# Fitting a minibinder to an acidic surface of a Halobacillus 2'-5' RNA ligase family protein

A surface crowded with carboxylates poses an awkward problem: a binder must cover its nonpolar patches without stripping water from charges it cannot pair. This site, on a 2'-5' RNA ligase family protein from Halobacillus, mixed glutamates and an aspartate with aliphatic and aromatic side chains. The binder was a 65-residue miniprotein that presented two helices to it.

Target sequence: MSRTVGVATLLSGEEKLEVLTYWNMFEIDFNSTGVQSFDSPNFGYQGGTCEDAASLKKDLEQLWAAHPSFEVNVDGFGYFEEPSPVVYLKIEKNERLAALHKDVHQLLEQHCENLFALYAPDQWVPHITLAMGDISPEDIQIFKKEYHNHAPAFTQKVDHLALVEFKKDGRVELL

Starting binder: SIKRLRKLYSMYNRNRGIYADTQEQLAQALGDGDADATSKAQKKLVLFQAVIDYLAQEIEEEKAS

Co-folded model of the target and the binder:
């Protein structure tokens, strides 16, 4: 049975707390909860339609075992306008992150069809989503006015890969 | 560690700044008689206070370790 899956790193500790604070603030200020379809703050590498998620998970564990942990810099707000408005935290793409992303993309090409086009190596913008799916351009302008002087900046450890499933009811579950 | 402590203080100070801005938003909303803005500001003050309290506790625990 085919499943839509994704590969991500999950935040933990105080970094997770700061992102969750923004998830709650977007709900309070803008009634925006689309990002809460995820259980936890995260950043994604790639996804697609997979027939054998157990086989993919095993190979993903082996791929990660070959990568030493490293850090990335998260610095400031970013915005996507297309295909729909998104507010996010920017991740600086260093060489280790780019190499990991390329390896994950190649692994998913072996296991999946219909890979996410915007997560291809030449398109990928690494990011931690703060709001999506139900926020307007007008809401974003209000957000910018109120929060531009408080943009988060922190180092984020990359110390694992997680496999998630995008459920038909809209939830995203850790596999 | 000193590195984690710097991170915690950075987050703490940032959230203290948002809290202060939110206090100003509450005062403005009350003065304007804007019930929706008042409710939003009150909810945000609770949220950011909880975050500030958590970070303050983590700072003290990190200093003690």
């Amino acid at each position: 049975m085919s499943r839509t899956v994704g590969v991500a790193t999950l935040l933990s500790g105080e970094e997770k707390l700061e992102v969750l604070t923004y998830w709650n603030m977007f709900e309070i200020d803008f009634n925006s909860t689309g990002v809460q379809s995820f259980d936890s703050p995260n950043f994604g590498y790639q996804g697609g339609t997979c027939e054998d998620a157990a086989s993919l998970k095993k190979d993903l564990e082996q791929l990660w075992a070959a990568h030493p942990s490293f850090e990335v810099n998260v610095d400031g707000f970013g915005y996507f306008e297309e295909p729909s408005p998104v507010v996010y935290l920017k991740i600086e793409k260093n060489e280790r992150l780019a190499a990991l992303h390329k390896d994950v993309h190649q692994l998913l090409e072996q296991h999946c069809e219909n890979l996410f086009a915007l997560y291809a190596p030449d398109q990928w913008v690494p990011h931690i989503t703060l709001a999506m799916g139900d926020i307007s351009p007008e809401d974003i302008q209000i957000f910018k006015k109120e929060y531009h002087n408080h943009a988060p900046a922190f180092t984020q450890k990359v110390d694992h890969l997680a496999l998630v499933e995008f459920k038909k009811d809209g939830r995203v579950e850790l596999l | 560690s000193i590195k984690r402590l710097r991170k915690l203080y950075s987050m703490y100070n940032r959230n203290r700044g948002i809290y202060a801005d939110t206090q100003e938003q509450l005062a403005q909303a009350l003065g304007d008689g804007d019930a929706d803005a008042t409710s939003k500001a009150q909810k945000k003050l609770v949220l950011f206070q909880a975050v500030i309290d958590y970070l303050a506790q983590e700072i003290e625990e990190e200093k003690a370790s």

Every structure and binding outcome here was computed rather than measured. Each design was compared with its parent, the best design up to that point, and all mutations were in the binder.

## Met11Phe, Ala41Ser and Tyr54Trp

Met11, on helix 1, lay against the target's Glu14, Glu15 and Phe154. On helix 2, Ala41 had no lasting contact and Tyr54 touched target Leu17. In this variant, the predicted interaction with the target was strengthened, and it became the parent.

Phe11 kept the methionine's partners and added target Glu18, Trp54 spanned Leu17 and Glu14, and Ser41 stayed off the target. The binder's Lys7 and Asn15 gained hydrogen bonds to the target's Thr155 backbone and Glu18, respectively. Larger rings may have covered the glutamates' methylene groups better, but no single mutation could be credited.

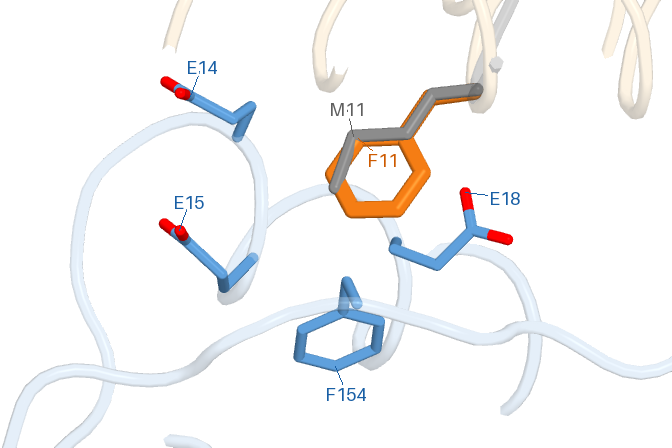
Met11Phe beside target Glu14, Glu15, Glu18 and Phe154, with the old side chain gray, the new one orange and target residues blue. The close-ups each come from a single predicted structure, whose polar contacts are dashed; a bond that most other predictions lack is treated as absent in the text.

## Asp21Glu

Asp21, on helix 1, hydrogen-bonded to His150 in a target loop. Put simply, Asp21Glu was predicted to make the binder stick about as tightly as before, and the parent stayed.

Glu21 kept the bond and leaned against the histidine, while binder Gln25 bonded to target Glu146. Either length of acid apparently served.

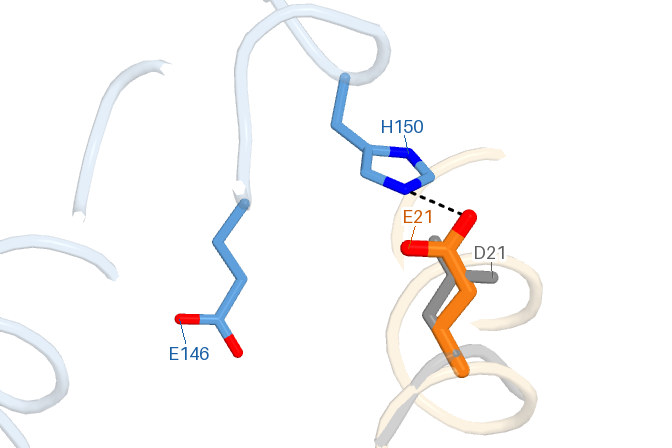
Asp21Glu with target Glu146 and His150.

## Arg4Pro

Arg4, early in helix 1, rested against target Glu14 and formed a salt bridge with it. The computed outcome of Arg4Pro was a greatly destabilized complex, and it was dropped.

Pro4 did not engage the target, and binder Leu47 lost target Met25. Removing the charge pair probably hurt, and proline may also have disturbed the helix.

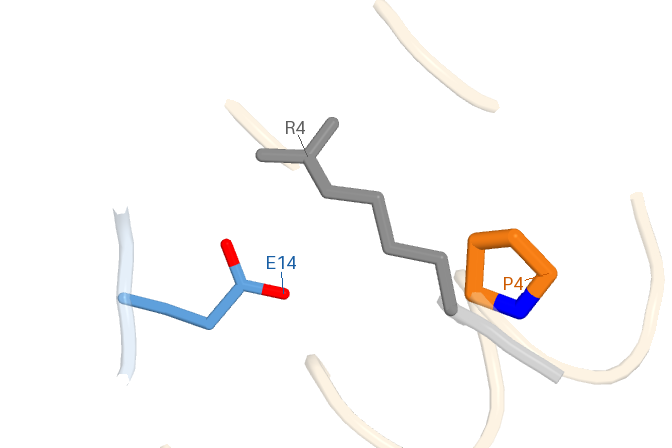
Arg4Pro with target Glu14.

## Lys3Arg, Phe11Tyr and Asp21Glu

On helix 1, Lys3 paired with target Glu71, Phe11 sat among Glu14, Glu15, Glu18 and Phe154, and Asp21 bonded to His150. The computed verdict on this combination was detrimental, so the parent stood.

Arg3 and Glu21 preserved their predecessors' bonds, and Tyr11 added one to target Glu15. Binder Lys7 traded its bond to the Thr155 backbone for a salt bridge with Glu14, against which binder Arg4 no longer packed. Since Asp21Glu alone had been neutral, suspicion fell on the other two mutations.

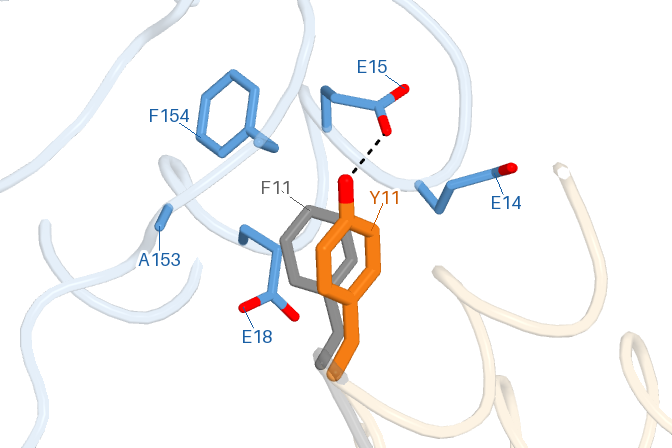
Phe11Tyr with target Glu14, Glu15, Glu18, Ala153 and Phe154.

## Lys7Glu, Leu8Val and Leu55Ile

Lys7 lay along target Glu14 and Glu15, forming a salt bridge with the latter and hydrogen bonds with Thr155. Leu8 touched Glu14, and Leu55, on helix 2, touched target Leu17. With these mutations, the modelled complex seemed far more loosely bound, and none was kept.

Glu7 still bonded to Thr155 but put a negative charge beside Glu15, while binder Glu58 came near Glu14. Val8 only grazed Glu14, and Ile55 lost contact. Repulsion was a plausible cause, though lost packing could have contributed.

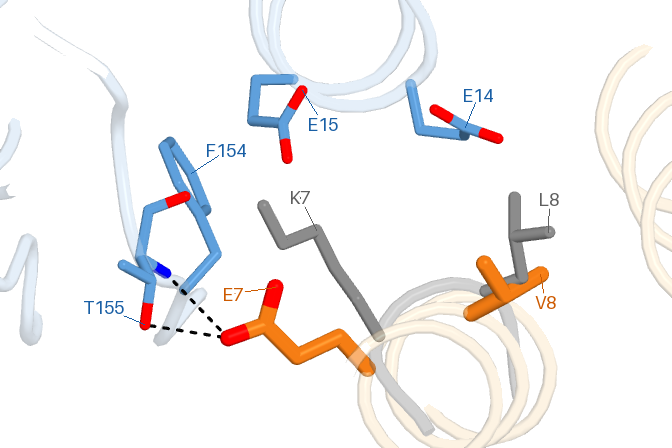
Lys7Glu and Leu8Val with target Glu14, Glu15, Phe154 and Thr155.

## Arg4Gln, Phe11Trp and Arg14Pro

Arg4 paired with target Glu14, and Phe11 occupied the patch by Phe154. The binder's Arg14, in the middle of helix 1, paired with target Glu18 and lay against His150 and Pro152. In this variant, the predicted interaction was severely weakened, and the parent remained.

The binder could not be placed reliably, so there were no new contacts to read. Losing two cations, enlarging the ring and putting proline inside a helix were all possible causes.

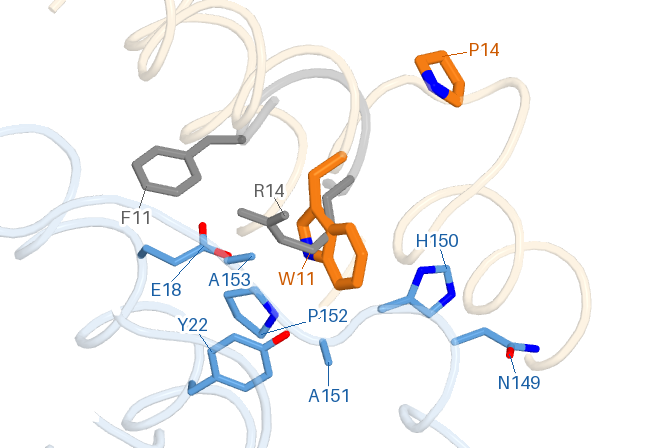
Phe11Trp and Arg14Pro, superimposed on the parent's pose, near target Glu18, Tyr22, His150 and Pro152.

## Lys40Phe

Lys40, on helix 2, lay across target Ile28 and Asp29 and hydrogen-bonded to the Asp29 backbone. Lys40Phe was predicted to make the binder stick far less tightly, and it was discarded.

Again no trustworthy pose emerged. Phenylalanine offers neither a hydrogen-bond donor nor a positive charge, which may have mattered beside an aspartate.

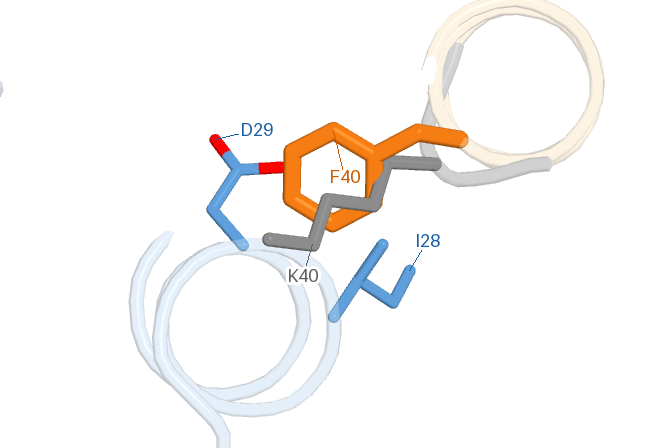
Lys40Phe with target Ile28 and Asp29.

## Leu8Ala

Leu8, on helix 1, rested against target Glu14. The predicted outcome of Leu8Ala was a less stable complex, so leucine stayed.

Ala8 scarcely reached Glu14, and the binder's Arg4 and Lys7 also lost their contacts with it, including the Arg4 salt bridge. Leucine's bulk probably helped organize this cluster, which would also fit the poor reach of valine earlier.

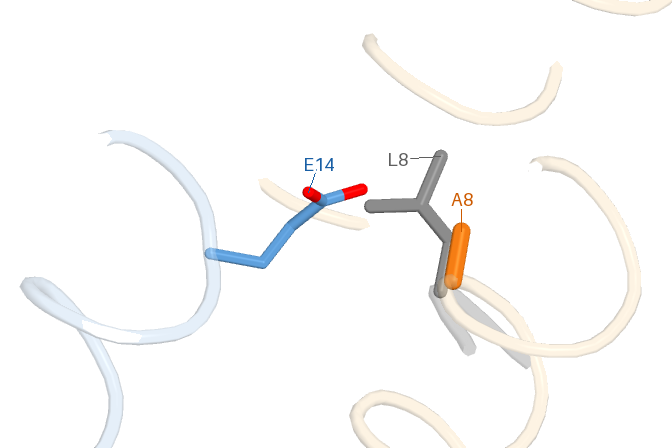
Leu8Ala with target Glu14.

## Val51Tyr

Val51, on helix 2, touched target Leu17 and Thr21. The computed verdict on Val51Tyr was beneficial, and this design became the parent.

Tyr51 kept both contacts, extended over target Glu18, and hydrogen-bonded to that side chain and to the backbone at Glu14 and Glu18. It seemed to fill space that valine had left open while bringing its hydroxyl to polar partners.

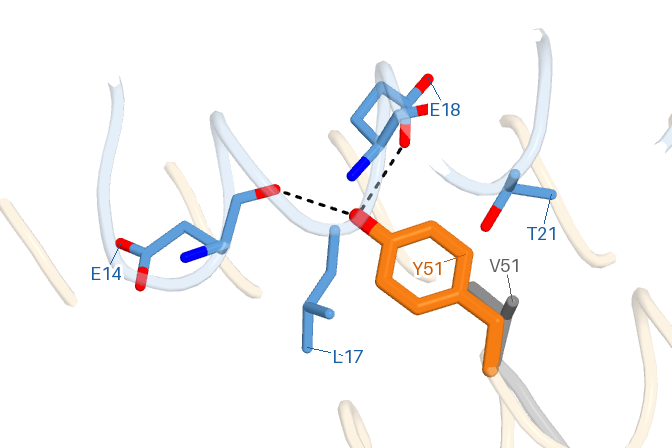
Val51Tyr with target Glu14, Leu17, Glu18 and Thr21.

## Gln23Glu

Gln23, on helix 1, made no persistent contact with the target. With Gln23Glu, the modelled complex seemed more tightly bound, and the mutation was carried forward.

Glu23 did not touch the target either, so the contacts left this gain unexplained.

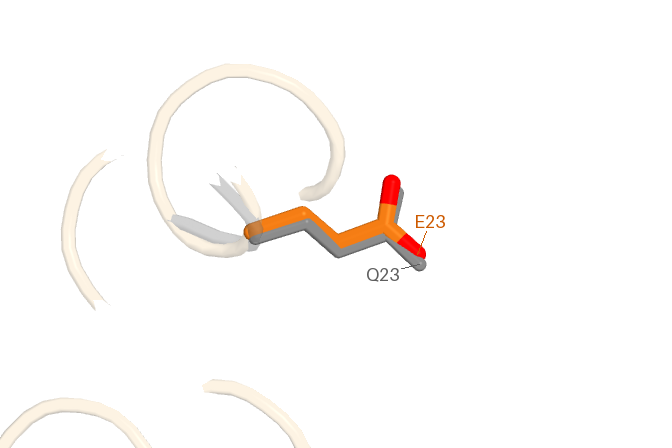
Gln23Glu, with no target residue near enough to draw.

## Phe11Tyr

Phe11 still lay against target Glu14, Glu15, Glu18 and Phe154. In the Phe11Tyr variant, the predicted interaction was weakened, and phenylalanine was retained.

Tyr11 again bonded to Glu15, but this time lost Glu18. As before, binder Lys7 exchanged its Thr155 backbone bond for a salt bridge with Glu14, and now binder Tyr51 lost its bond to the Glu18 backbone. The hydroxyl apparently cost more in rearranged neighbors than its own bond repaid.

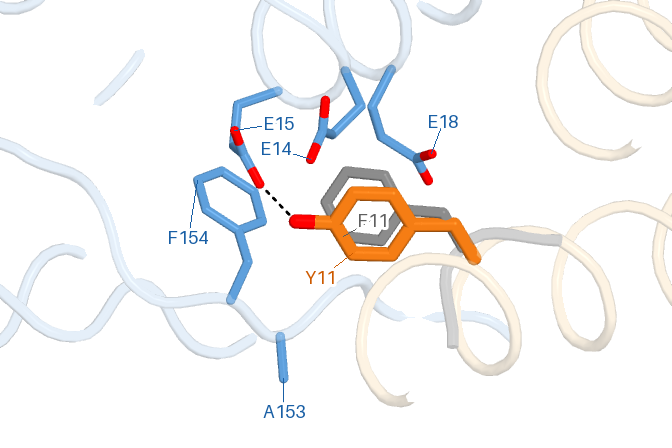
Phe11Tyr with target Glu14, Glu15, Glu18, Ala153 and Phe154.

## Asn15Leu

The binder's Asn15, on helix 1, hydrogen-bonded to target Glu18. Put simply, Asn15Leu was expected to make the binder stick less tightly, and it was not kept.

Leu15 merely brushed target Thr21. Binder Phe11 moved onto Leu17 and off Glu14 and Glu15, while binder Lys7 came away from Glu14. Leucine probably deprived the Glu18 carboxylate of a partner without supplying useful packing.

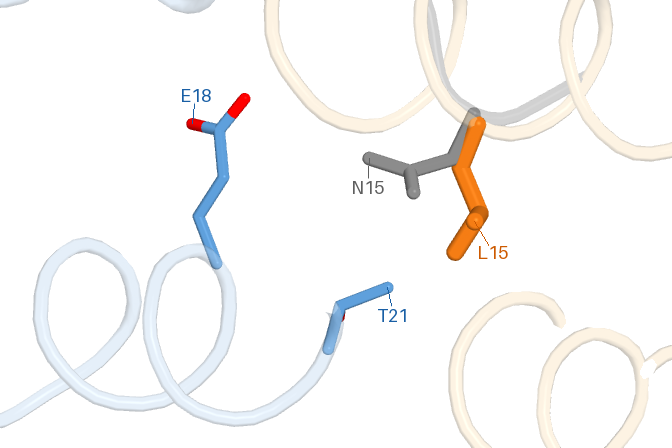
Asn15Leu with target Glu18 and Thr21.

## Phe48Leu

Phe48, on helix 2, covered target Thr21 and Met25. Phe48Leu left the computed stability of the complex essentially unchanged, and the parent stayed.

Leu48 met both residues only lightly, but binder Lys44 picked up Met25. Either that compensated, or the ring had contributed little.

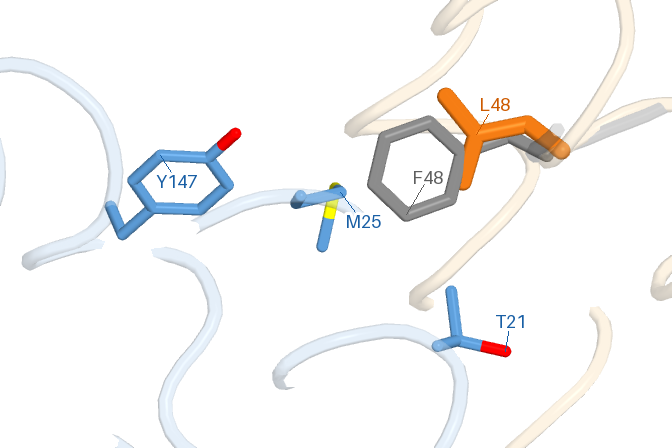
Phe48Leu with target Thr21, Met25 and Tyr147.

## Lys3Asn

Lys3, near the start of helix 1, formed a salt bridge with Glu71 on a target strand. The computed verdict on Lys3Asn was inconsequential, so the parent was retained.

Asn3 had no regular partner. A peripheral salt bridge, competing with water, was probably worth little.

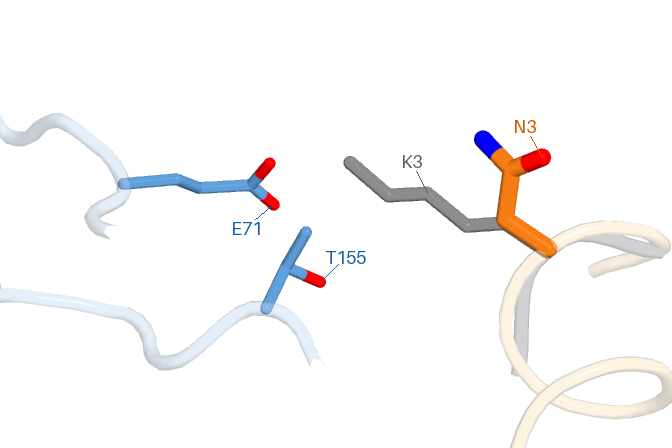
Lys3Asn with target Glu71 and Thr155.

## Ile18Phe, Lys44Tyr and Trp54Tyr

Ile18, on helix 1, touched target His150. Lys44, on helix 2, lay over Ile28 and Asp29 and formed salt bridges with Asp29 and Glu146, while Trp54 covered Glu14 and Leu17. With these mutations, the modelled complex seemed much more loosely bound, and the design was set aside.

Phe18 added target Tyr147, and Tyr54 kept the tryptophan's partners. Tyr44 bonded to Asp29 and the Met25 backbone, but both salt bridges were gone. The binder's Asp21 also lost its bond to His150, and Lys40 lost Asp29. The stranded acids offered a likely explanation, although Lys44Tyr was never tested alone.

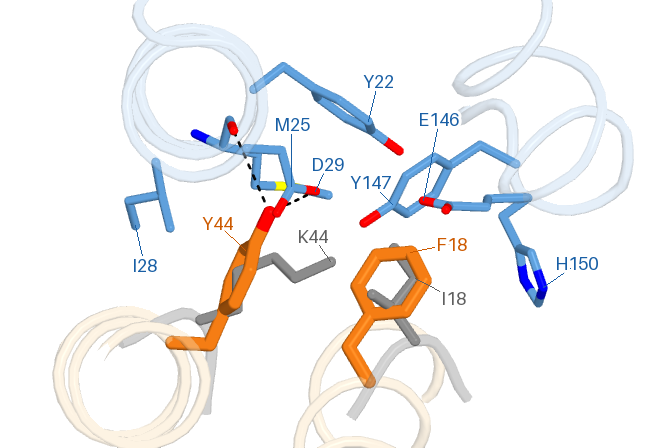
Lys44Tyr and Ile18Phe with target Met25, Ile28, Asp29, Glu146, Tyr147 and His150.

## Lys3Phe, Ile18Met and Leu47Ser

Lys3 paired with target Glu71, Ile18 touched His150, and Leu47, on helix 2, nestled among Thr21, Asn24, Met25 and Ile28. In this variant, the predicted interaction was weakened, and the parent stood.

Phe3 left the interface, Met18 spread onto target Tyr22 and Tyr147, and Ser47 kept only a glancing contact with Asn24. Binder Phe48 also lost Met25. Because the Lys3 salt bridge had seemed dispensable, lost packing at position 47 was the leading suspect, though it was not isolated.

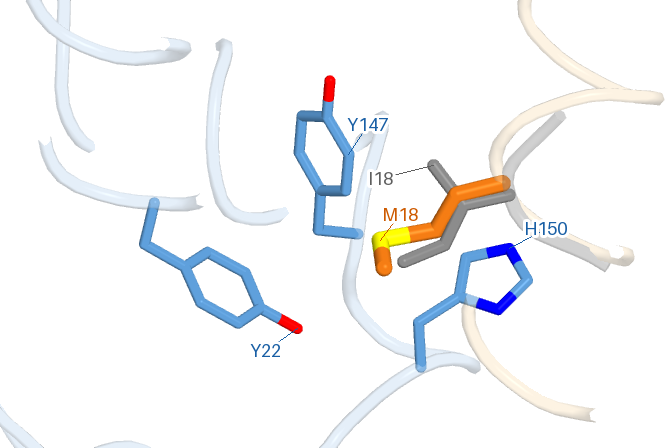
Ile18Met with target Tyr22, Tyr147 and His150.

## What the predictions favored

The best design carried Met11Phe, Gln23Glu, Ala41Ser, Val51Tyr and Tyr54Trp. It was predicted to bind far better than the starting design, with a confidently modelled interface.

Final binder: SIKRLRKLYSFYNRNRGIYADTEEQLAQALGDGDADATSKSQKKLVLFQAYIDWLAQEIEEEKAS

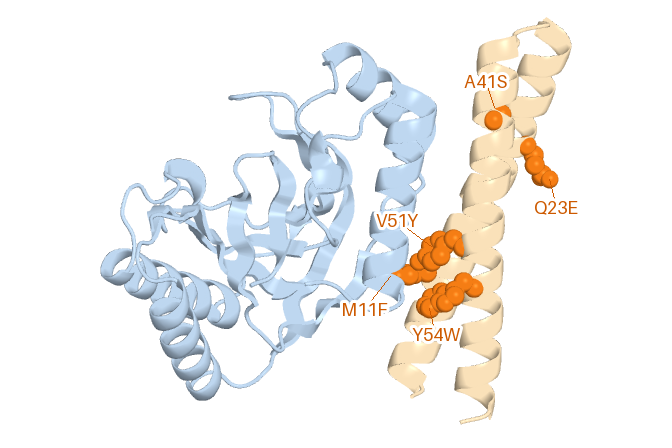
The final complex, with the target pale blue, the binder pale orange and side chains that differ from the start as orange spheres.

The predictions favored cations facing the target's acids: binder Arg4, Lys7 and Arg14 at Glu14, Glu15 and Glu18, and Lys40 and Lys44 around Asp29. Single mutations supported this at positions 4 and 40, while the rest relied on combinations.

Between the charges, the preferred binder side chains were leucine at 8, phenylalanine at 11, hydrogen-bonding asparagine at 15 and tyrosine at 51, which both packed and bonded. Leu47 and Trp54 supplied nonpolar cover, on less direct evidence. Position 3 tolerated asparagine, 21 either acid and 48 leucine, while Glu23 helped for no visible reason.

The changes to avoid, by these predictions, were replacing the central cations, adding an acid beside the target's glutamates, putting proline in helix 1, shrinking Leu8 or probably Leu47, adding a hydroxyl to Phe11 and making position 15 nonpolar.